How does a binder grip a surface where oily patches lie beside charged side chains? This site on a YdhG-like domain-containing protein is mostly helical. Its nonpolar groups can be shielded from water by close packing, but its charges are costly to bury without a partner. The binder is a nanobody, whose three variable loops are CDR1, CDR2 and CDR3.

Target sequence: MGKSVHDLLYDIRQLGEMQFRIIEAVRAVTMETIAPLEEEVKYGGILFTSGVQFGGVFAYKEHVSVEFSQGAKLDDRYGLLEGTGKGRRHLKLRSLSDISAKKLAFYLPLALQAARNCA

Starting nanobody: QVQLVESGGGSAQPGGSLRLSCAVSGSNLDVLVVGWFRQAPGKQRELVARIVGEGGFTNYADSVKGRFTISRDNGWNTVYLQSNSLKPEDSAVYYCNVFALNLALETFTNYWGQGTQVTVSS

Predicted structure:
Amino acid sequence: MGKSVHDLLYDIRQLGEMQFRIIEAVRAVTMETIAPLEEEVKYGGILFTSGVQFGGVFAYKEHVSVEFSQGAKLDDRYGLLEGTGKGRRHLKLRSLSDISAKKLAFYLPLALQAARNCA
Amino acid sequence: QVQLVESGGGSAQPGGSLRLSCAVSGSNLDVLVVGWFRQAPGKQRELVARIVGEGGFTNYADSVKGRFTISRDNGWNTVYLQSNSLKPEDSAVYYCNVFALNLALETFTNYWGQGTQVTVSS
């Protein structure tokens, strides 16, 4: 039995209104930039798949994290990705304007491409 | 106040070309994605082309790949659709679409232009 995206978003709103708004905006940007897009609630967040799983979005007490499964392999020309492991990288978002400032729309297609190259 | 004004539509012969333009104006906008959509009579509005982010990632409907090119000027003031090798099937009203953060309202939303007609005769 899995939680729906709607039920997860309800829970996230109880955590914080800003986290809820940021996650909704991340979903909207991802839908605008990646087609087709599948979403699955897992690990307390939303996983993103387009033929291959390439990332996800997770709400925490002080920020929202957008994770890229193969972020270490994508072109990080702006140097905005965080993380030190062999594959996963992320963007930490603390406001709606961080979505634009941290170039989420630029990174999403690259994250998908990187995941496809590893699949 | 956000305004999108399309221009460059009109009539063309099969095999001809048209260049559509979309002038985007408004204060307090962070533009993230721009697209061109089209709607023929009796059909649903469909994505034609999309340009994303500062890197200029583009995506095209299969029906226009290799024939249409989306581009933009610096600062997202004007977005273009160069439409080559036109076919009668390309006849439709073409709409500019902008997905942006409205900084004053603190929300992401889609803005739409009024549309410009493209008619390709046989």

All structures and outcomes here come from comparing computer predictions of the interface, not from measurement. Residues are numbered sequentially along each chain, not by an antibody scheme. Every substitution is in the binder, and each design is built on and compared with the incumbent, the best design so far.

What happens when Asp30 to Tyr, Val52 to Lys and Leu101 to Met are combined, one in each loop?

Result: A large predicted loss, so the starting design stays. Originally, Asp30 rests against target Ser100, Val52 against target Thr33 and Ala105, and Leu101 against target Leu96 and Ser97. The variant cannot be placed reliably. Burying a charge at position 52 may be costly, but any of the substitutions could be responsible.

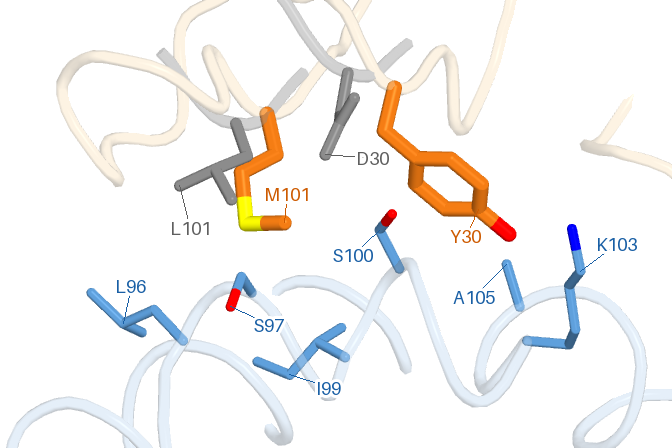
Asp30 to Tyr and Leu101 to Met near target Leu96, Ser97 and Ser100, with old side chains gray, new ones orange and target residues blue. These views use one predicted model apiece and draw its polar contacts as dashes; the discussion ignores those that don't recur across predictions.

How does a design with Asp30 to Leu, Gly55 to Asn and Phe99 to Ser fare?

Result: It suffers a large predicted loss. In the incumbent, Phe99 of CDR3 covers target Ala28, Val29 and Glu32, Asp30 meets target Ser100, and Gly55 of CDR2 grazes target Phe106. Serine could hardly replace a broad aromatic face, though with no trustworthy arrangement for the variant, that is only one possible cause.

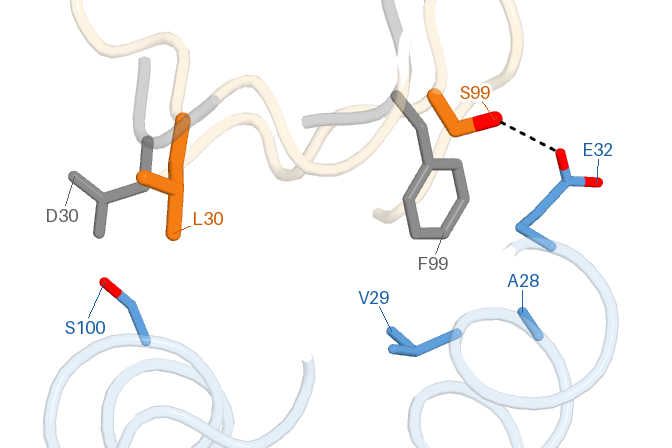
Phe99 to Ser and Asp30 to Leu, with target Ala28, Val29, Glu32 and Ser100.

What follows from Val52 to Asn and Glu54 to Arg, both in CDR2?

Result: A predicted loss. Glu54 hydrogen-bonds to target Tyr78 and forms a salt bridge with target Lys103, whereas arginine only brushes target Ser100 and Lys103. Asn52 keeps target Thr33 but gives up Ala105, and binder Leu32 leaves target Val29. Both the reversed charge and the reduced nonpolar packing probably contribute.

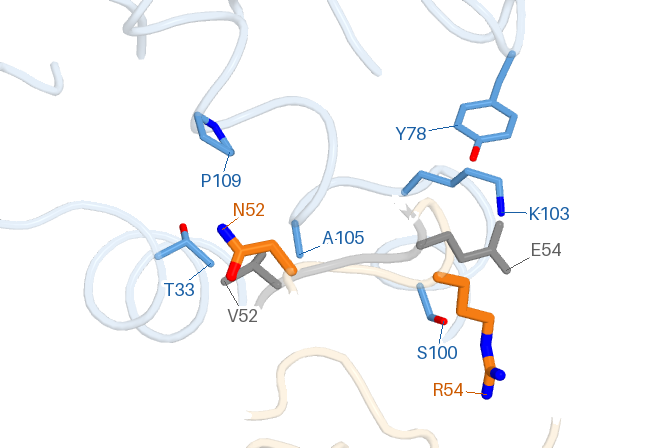
Val52 to Asn and Glu54 to Arg, with target Thr33, Tyr78, Lys103 and Ala105.

What is the effect of Phe57 to Leu in CDR2 with Phe108 to Trp in CDR3?

Result: The pair brings a predicted loss. Leu57 retains target Pro109 and Leu110 but not Phe106, while Trp108 retains target Ala25 and Ile99 but not Leu96. The hydrogen bond from binder Glu54 to target Tyr78 also disappears. Both replacements are hydrophobic, which suggests a problem of shape at one or both positions.

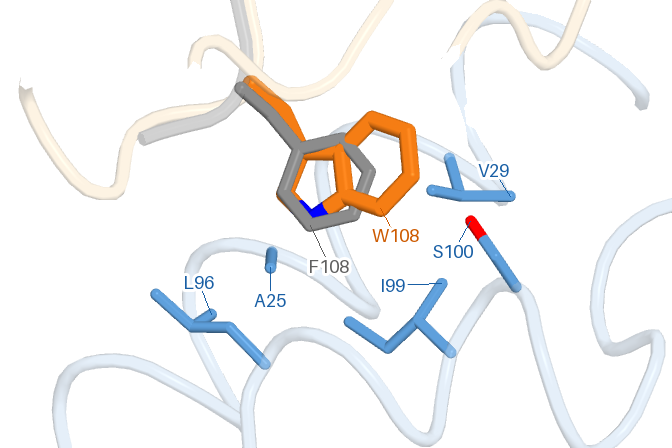
Phe108 to Trp, with target Ala25, Val29, Leu96 and Ile99.

What does Arg50 to Lys in CDR2 do?

Result: It gives a predicted gain, and Lys50 is carried forward. Arginine lies against target Glu32 and hydrogen-bonds to its backbone. Lysine keeps that bond and adds a salt bridge to the side chain. Both are positive, so the benefit probably comes from how the compact amine positions its charge.

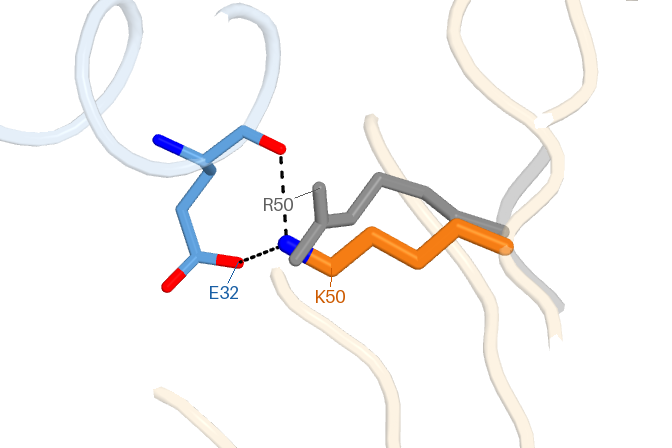
Arg50 to Lys, with target Glu32.

How does Phe57 to Ile compare with this incumbent?

Result: The outcome is a predicted loss. Phe57 now sits against target Pro109 and Leu110, and isoleucine reaches both as well as target Phe106. The contacts therefore do not explain the loss, although a flat ring may suit the proline surface better than a branched chain does.

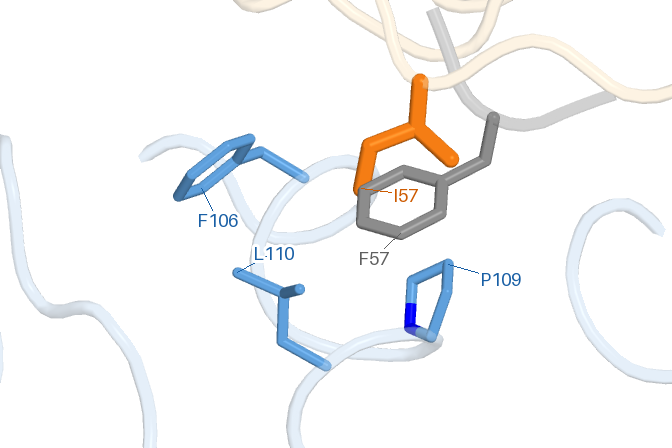
Phe57 to Ile, with target Phe106, Pro109 and Leu110.

What comes of combining Leu32 to Tyr, Glu106 to Gln and Phe108 to Trp?

Result: A large predicted loss, with no dependable placement of the binder. In the incumbent, Leu32 of CDR1 touches target Val29 and Ala105, Glu106 of CDR3 makes a backbone hydrogen bond with target Arg21, and Phe108 nestles among target Ala25, Val29, Leu96 and Ile99. Enlarging two residues beside target Val29 may overcrowd that area.

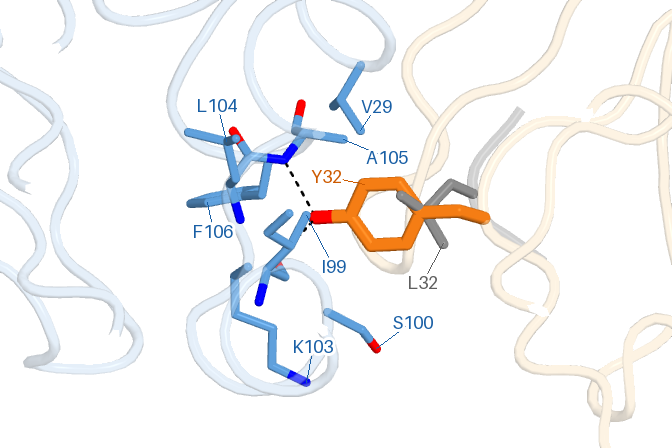
Leu32 to Tyr, with target Val29, Ile99, Ser100 and Ala105.

What happens with Leu29 to Pro and Asp30 to Asn in CDR1, together with Val52 to Ile?

Result: A predicted gain carries all three into the incumbent. Leu29 has no stable partner, while proline lightly touches target Ser100. Asn30 preserves aspartate's hydrogen bond to that serine and also packs against it, as binder Leu32 now does. Ile52, like valine, meets target Thr33, and binder Glu106 loses its backbone bond with target Arg21. A closer fit around the serine may explain the gain, but no substitution is isolated.

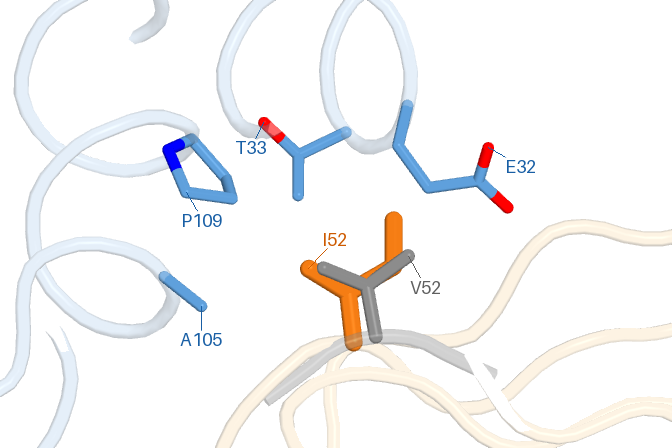
Val52 to Ile, with target Glu32, Thr33, Ala105 and Pro109.

How does the design respond to Gly53 to Leu in CDR2 and Phe108 to Tyr?

Result: It makes a large predicted gain, and both substitutions are kept. Gly53 grazes target Ala105 and Phe106, yet leucine has no lasting contact. Tyr108 covers the same target residues as phenylalanine: Ala25, Val29 and Ile99. The new packing appears elsewhere, with binder Ile52 reaching target Pro109 and binder Glu54 settling against target Tyr78 and Phe106. Leucine may reshape the loop to seat its neighbours, though its share cannot be separated from tyrosine's.

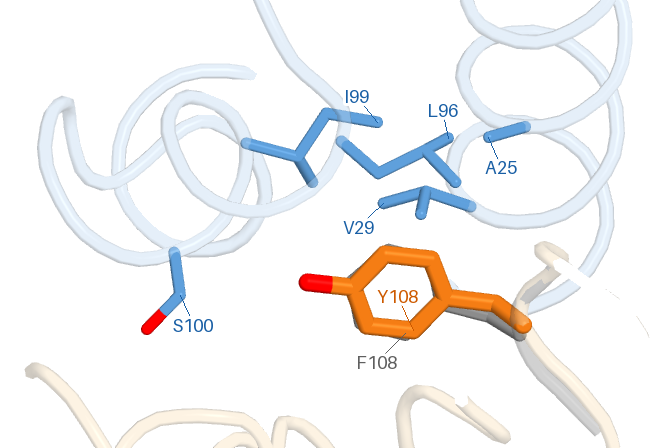
Phe108 to Tyr, with target Ala25, Val29, Leu96 and Ile99.

What do Pro29 to Ile, Leu32 to Phe and Glu54 to Ala do together?

Result: They cause a large predicted loss. Ile29 lacks the backbone hydrogen bond that Pro29 now makes with target Ser100. Phe32 keeps that serine but loses target Val29 and Ala105. Ala54 retains only target Phe106, giving up the hydrogen bond to target Tyr78 and the salt bridge to target Lys103. Binder Val33 and Ile52 also part from target Glu32 and Pro109, respectively. The damage seems spread over CDR1 and CDR2.

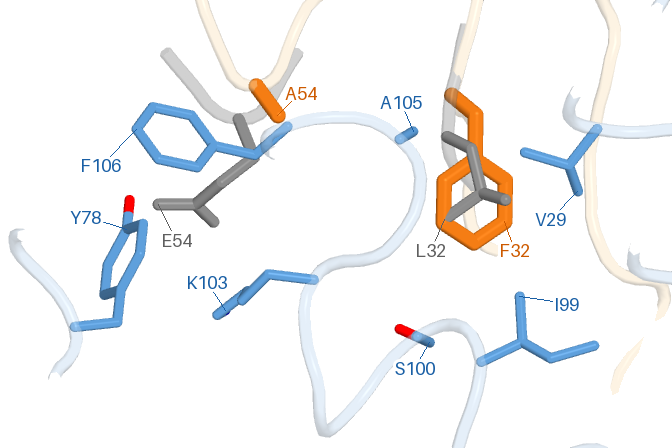
Glu54 to Ala and Leu32 to Phe, with target Val29, Tyr78, Lys103 and Phe106.

What is the effect of Phe99 to Tyr, which adds a hydroxyl to the ring?

Result: A predicted loss. Tyrosine still lies on target Val29 and Glu32 but no longer on Ala28. A new hydrogen bond from binder Tyr108 to the backbone of target Leu96 does not compensate. The hydroxyl may shift the ring away from a snug nonpolar fit.

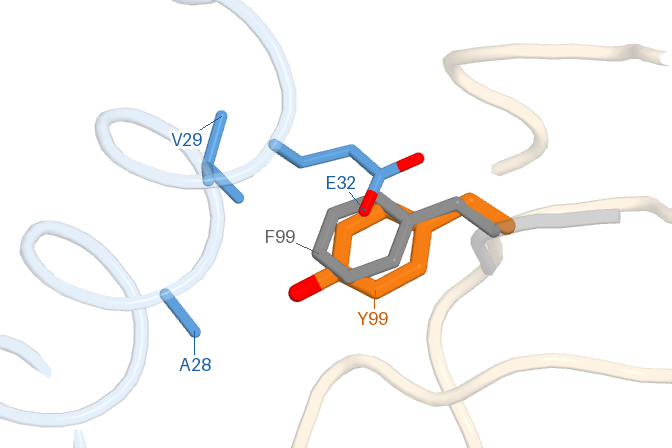
Phe99 to Tyr, with target Ala28, Val29 and Glu32.

How does Lys50 to Arg fare alongside Ile52 to Thr?

Result: This design shows a predicted loss. Here arginine keeps both the backbone bond and the salt bridge with target Glu32. Ile52 packs against target Thr33, Ala105 and Pro109, whereas threonine merely skims the first two. Binder Phe57 picks up target Phe106, and binder Val33 loses target Glu32. The smaller, more polar threonine is a plausible cause, though arginine also trails lysine in the earlier comparison.

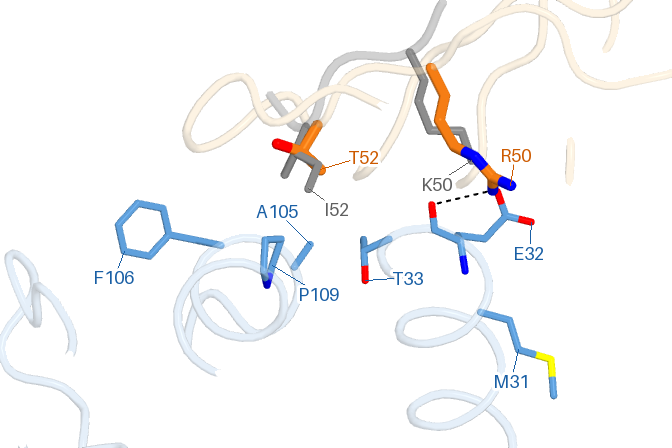
Lys50 to Arg and Ile52 to Thr, with target Glu32, Thr33, Ala105 and Pro109.

What does Thr107 to Phe in CDR3 do?

Result: The prediction is essentially unchanged, and the incumbent stays. Threonine only brushes target Leu96, and phenylalanine finds no consistent partner, although binder Glu106 now meets that leucine. Extra hydrophobic surface apparently offers little when it has nothing to cover.

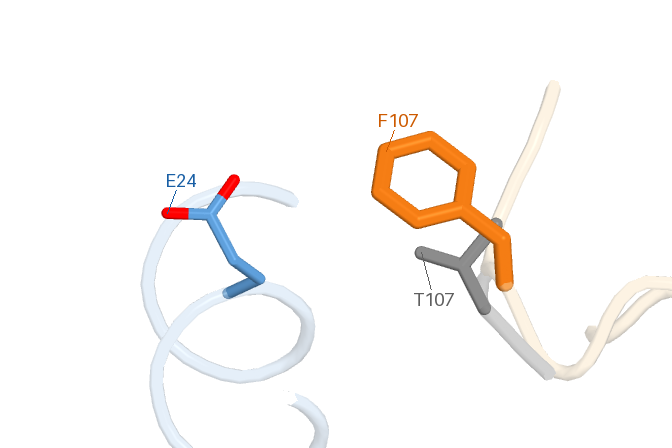
Thr107 to Phe, with target Glu24.

What follows from Gly55 to Lys with Phe99 to His?

Result: The predicted loss is large, and the variant's position on the target is uncertain. Lysine adds bulk and charge where Gly55 skims target Phe106. Histidine puts a smaller, polar ring where Phe99 covers target Ala28, Val29 and Glu32. A need for phenylalanine fits the serine and tyrosine designs too, but Lys55 may share responsibility.

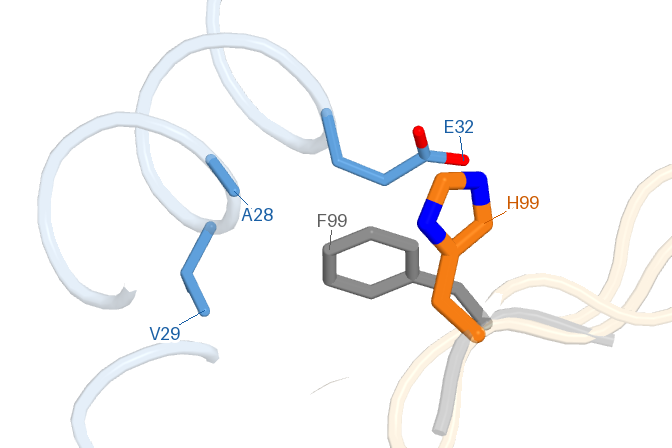
Phe99 to His, laid onto the earlier design's pose, with target Ala28, Val29 and Glu32.

How does Leu105 to His in CDR3 compare with the incumbent?

Result: The two are predicted to be about level, so Leu105 remains. Either side chain makes only glancing contact with target Arg21, which suggests that this position is too peripheral for the change in polarity to matter.

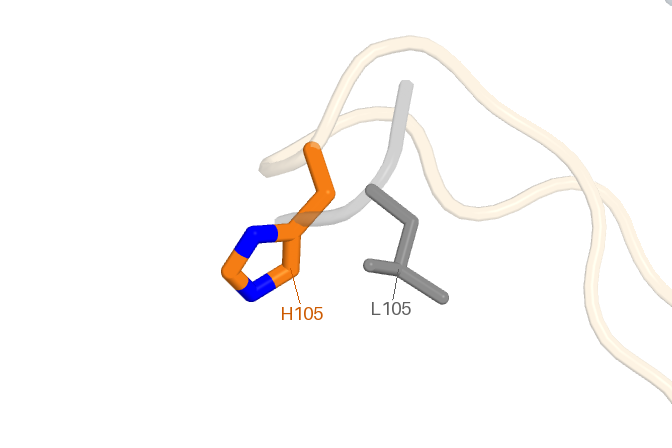
Leu105 to His, with no target residue near enough to be drawn.

What happens with Glu106 to Arg and Thr107 to Gly?

Result: There is no clear predicted gain or loss, and neither is adopted. Glu106 forms a salt bridge with target Arg21, while Arg106 packs there with like charges close together. Position 107 grazes target Leu96 in both designs. This ion pair seems to contribute little, perhaps because water screens it.

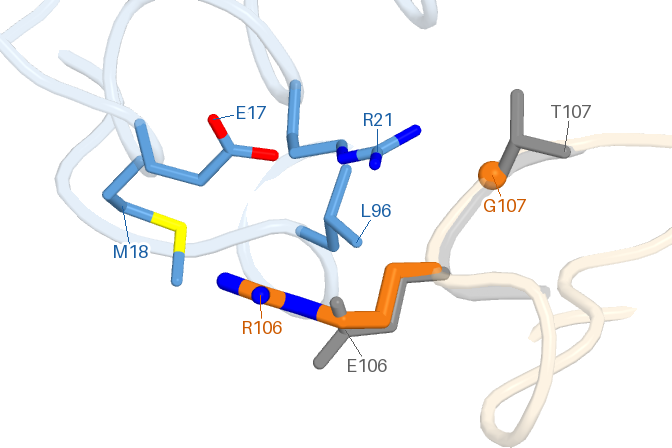
Glu106 to Arg and Thr107 to Gly, with target Glu17, Met18, Arg21 and Leu96.

What comes of Tyr108 to Ile?

Result: The prediction holds about steady, and Tyr108 stays. Tyrosine covers target Ala25, Val29 and Ile99, while isoleucine keeps only the alanine. Binder Leu101 gains contact with target Ser100, which may compensate. An aromatic ring at 108 appears dispensable in this setting.

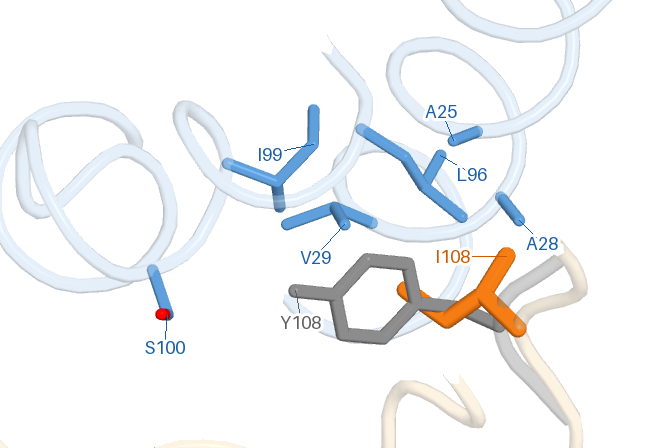
Tyr108 to Ile, with target Ala25, Val29, Ile99 and Ser100.

The best design overall carries Leu29 to Pro, Asp30 to Asn, Arg50 to Lys, Val52 to Ile, Gly53 to Leu and Phe108 to Tyr. It shows a large predicted gain over the start, and its interface is modelled with confidence.

Final nanobody: QVQLVESGGGSAQPGGSLRLSCAVSGSNPNVLVVGWFRQAPGKQRELVAKIILEGGFTNYADSVKGRFTISRDNGWNTVYLQSNSLKPEDSAVYYCNVFALNLALETYTNYWGQGTQVTVSS

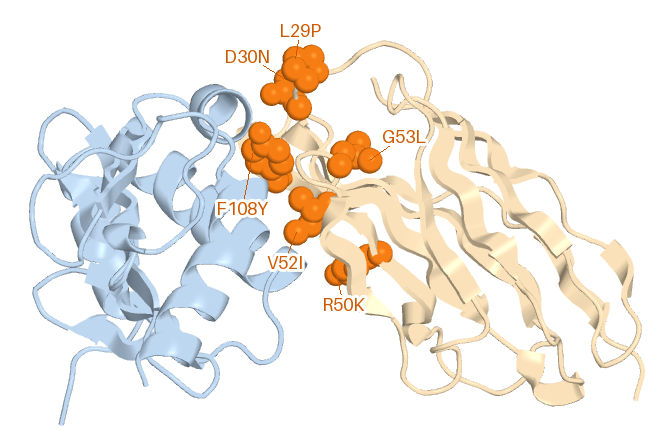
The whole final complex, with the target pale blue, the binder pale orange and side chains that differ from the start as orange spheres.

Against this target, the predictions favor closely fitted nonpolar packing supported by two charge pairs. Binder Lys50 pairs with target Glu32, and binder Glu54 pairs with target Lys103 while hydrogen-bonding to target Tyr78. For packing, they favor Phe99 over target Ala28 and Val29, Phe57 against target Pro109, Leu32 between target Val29 and Ala105, and Ile52 among target Thr33, Ala105 and Pro109. Binder position 108, beside target Ala25, accepts tyrosine or isoleucine. The binder's Pro29, Asn30 and Leu53 accompany gains, possibly by shaping their loops.

The preferences at binder positions 50, 57 and 99 rest on single substitutions, and argue against Arg50, Ile57 and Tyr99. With less certainty, the combined designs disfavor serine or histidine at 99, polar or charged residues at 52, removal of the acid at 54, aromatic rings at 32 and tryptophan at 108. Binder positions 105 to 107 tolerate the changes tried, even a charge reversal, but offer no predicted gain from them.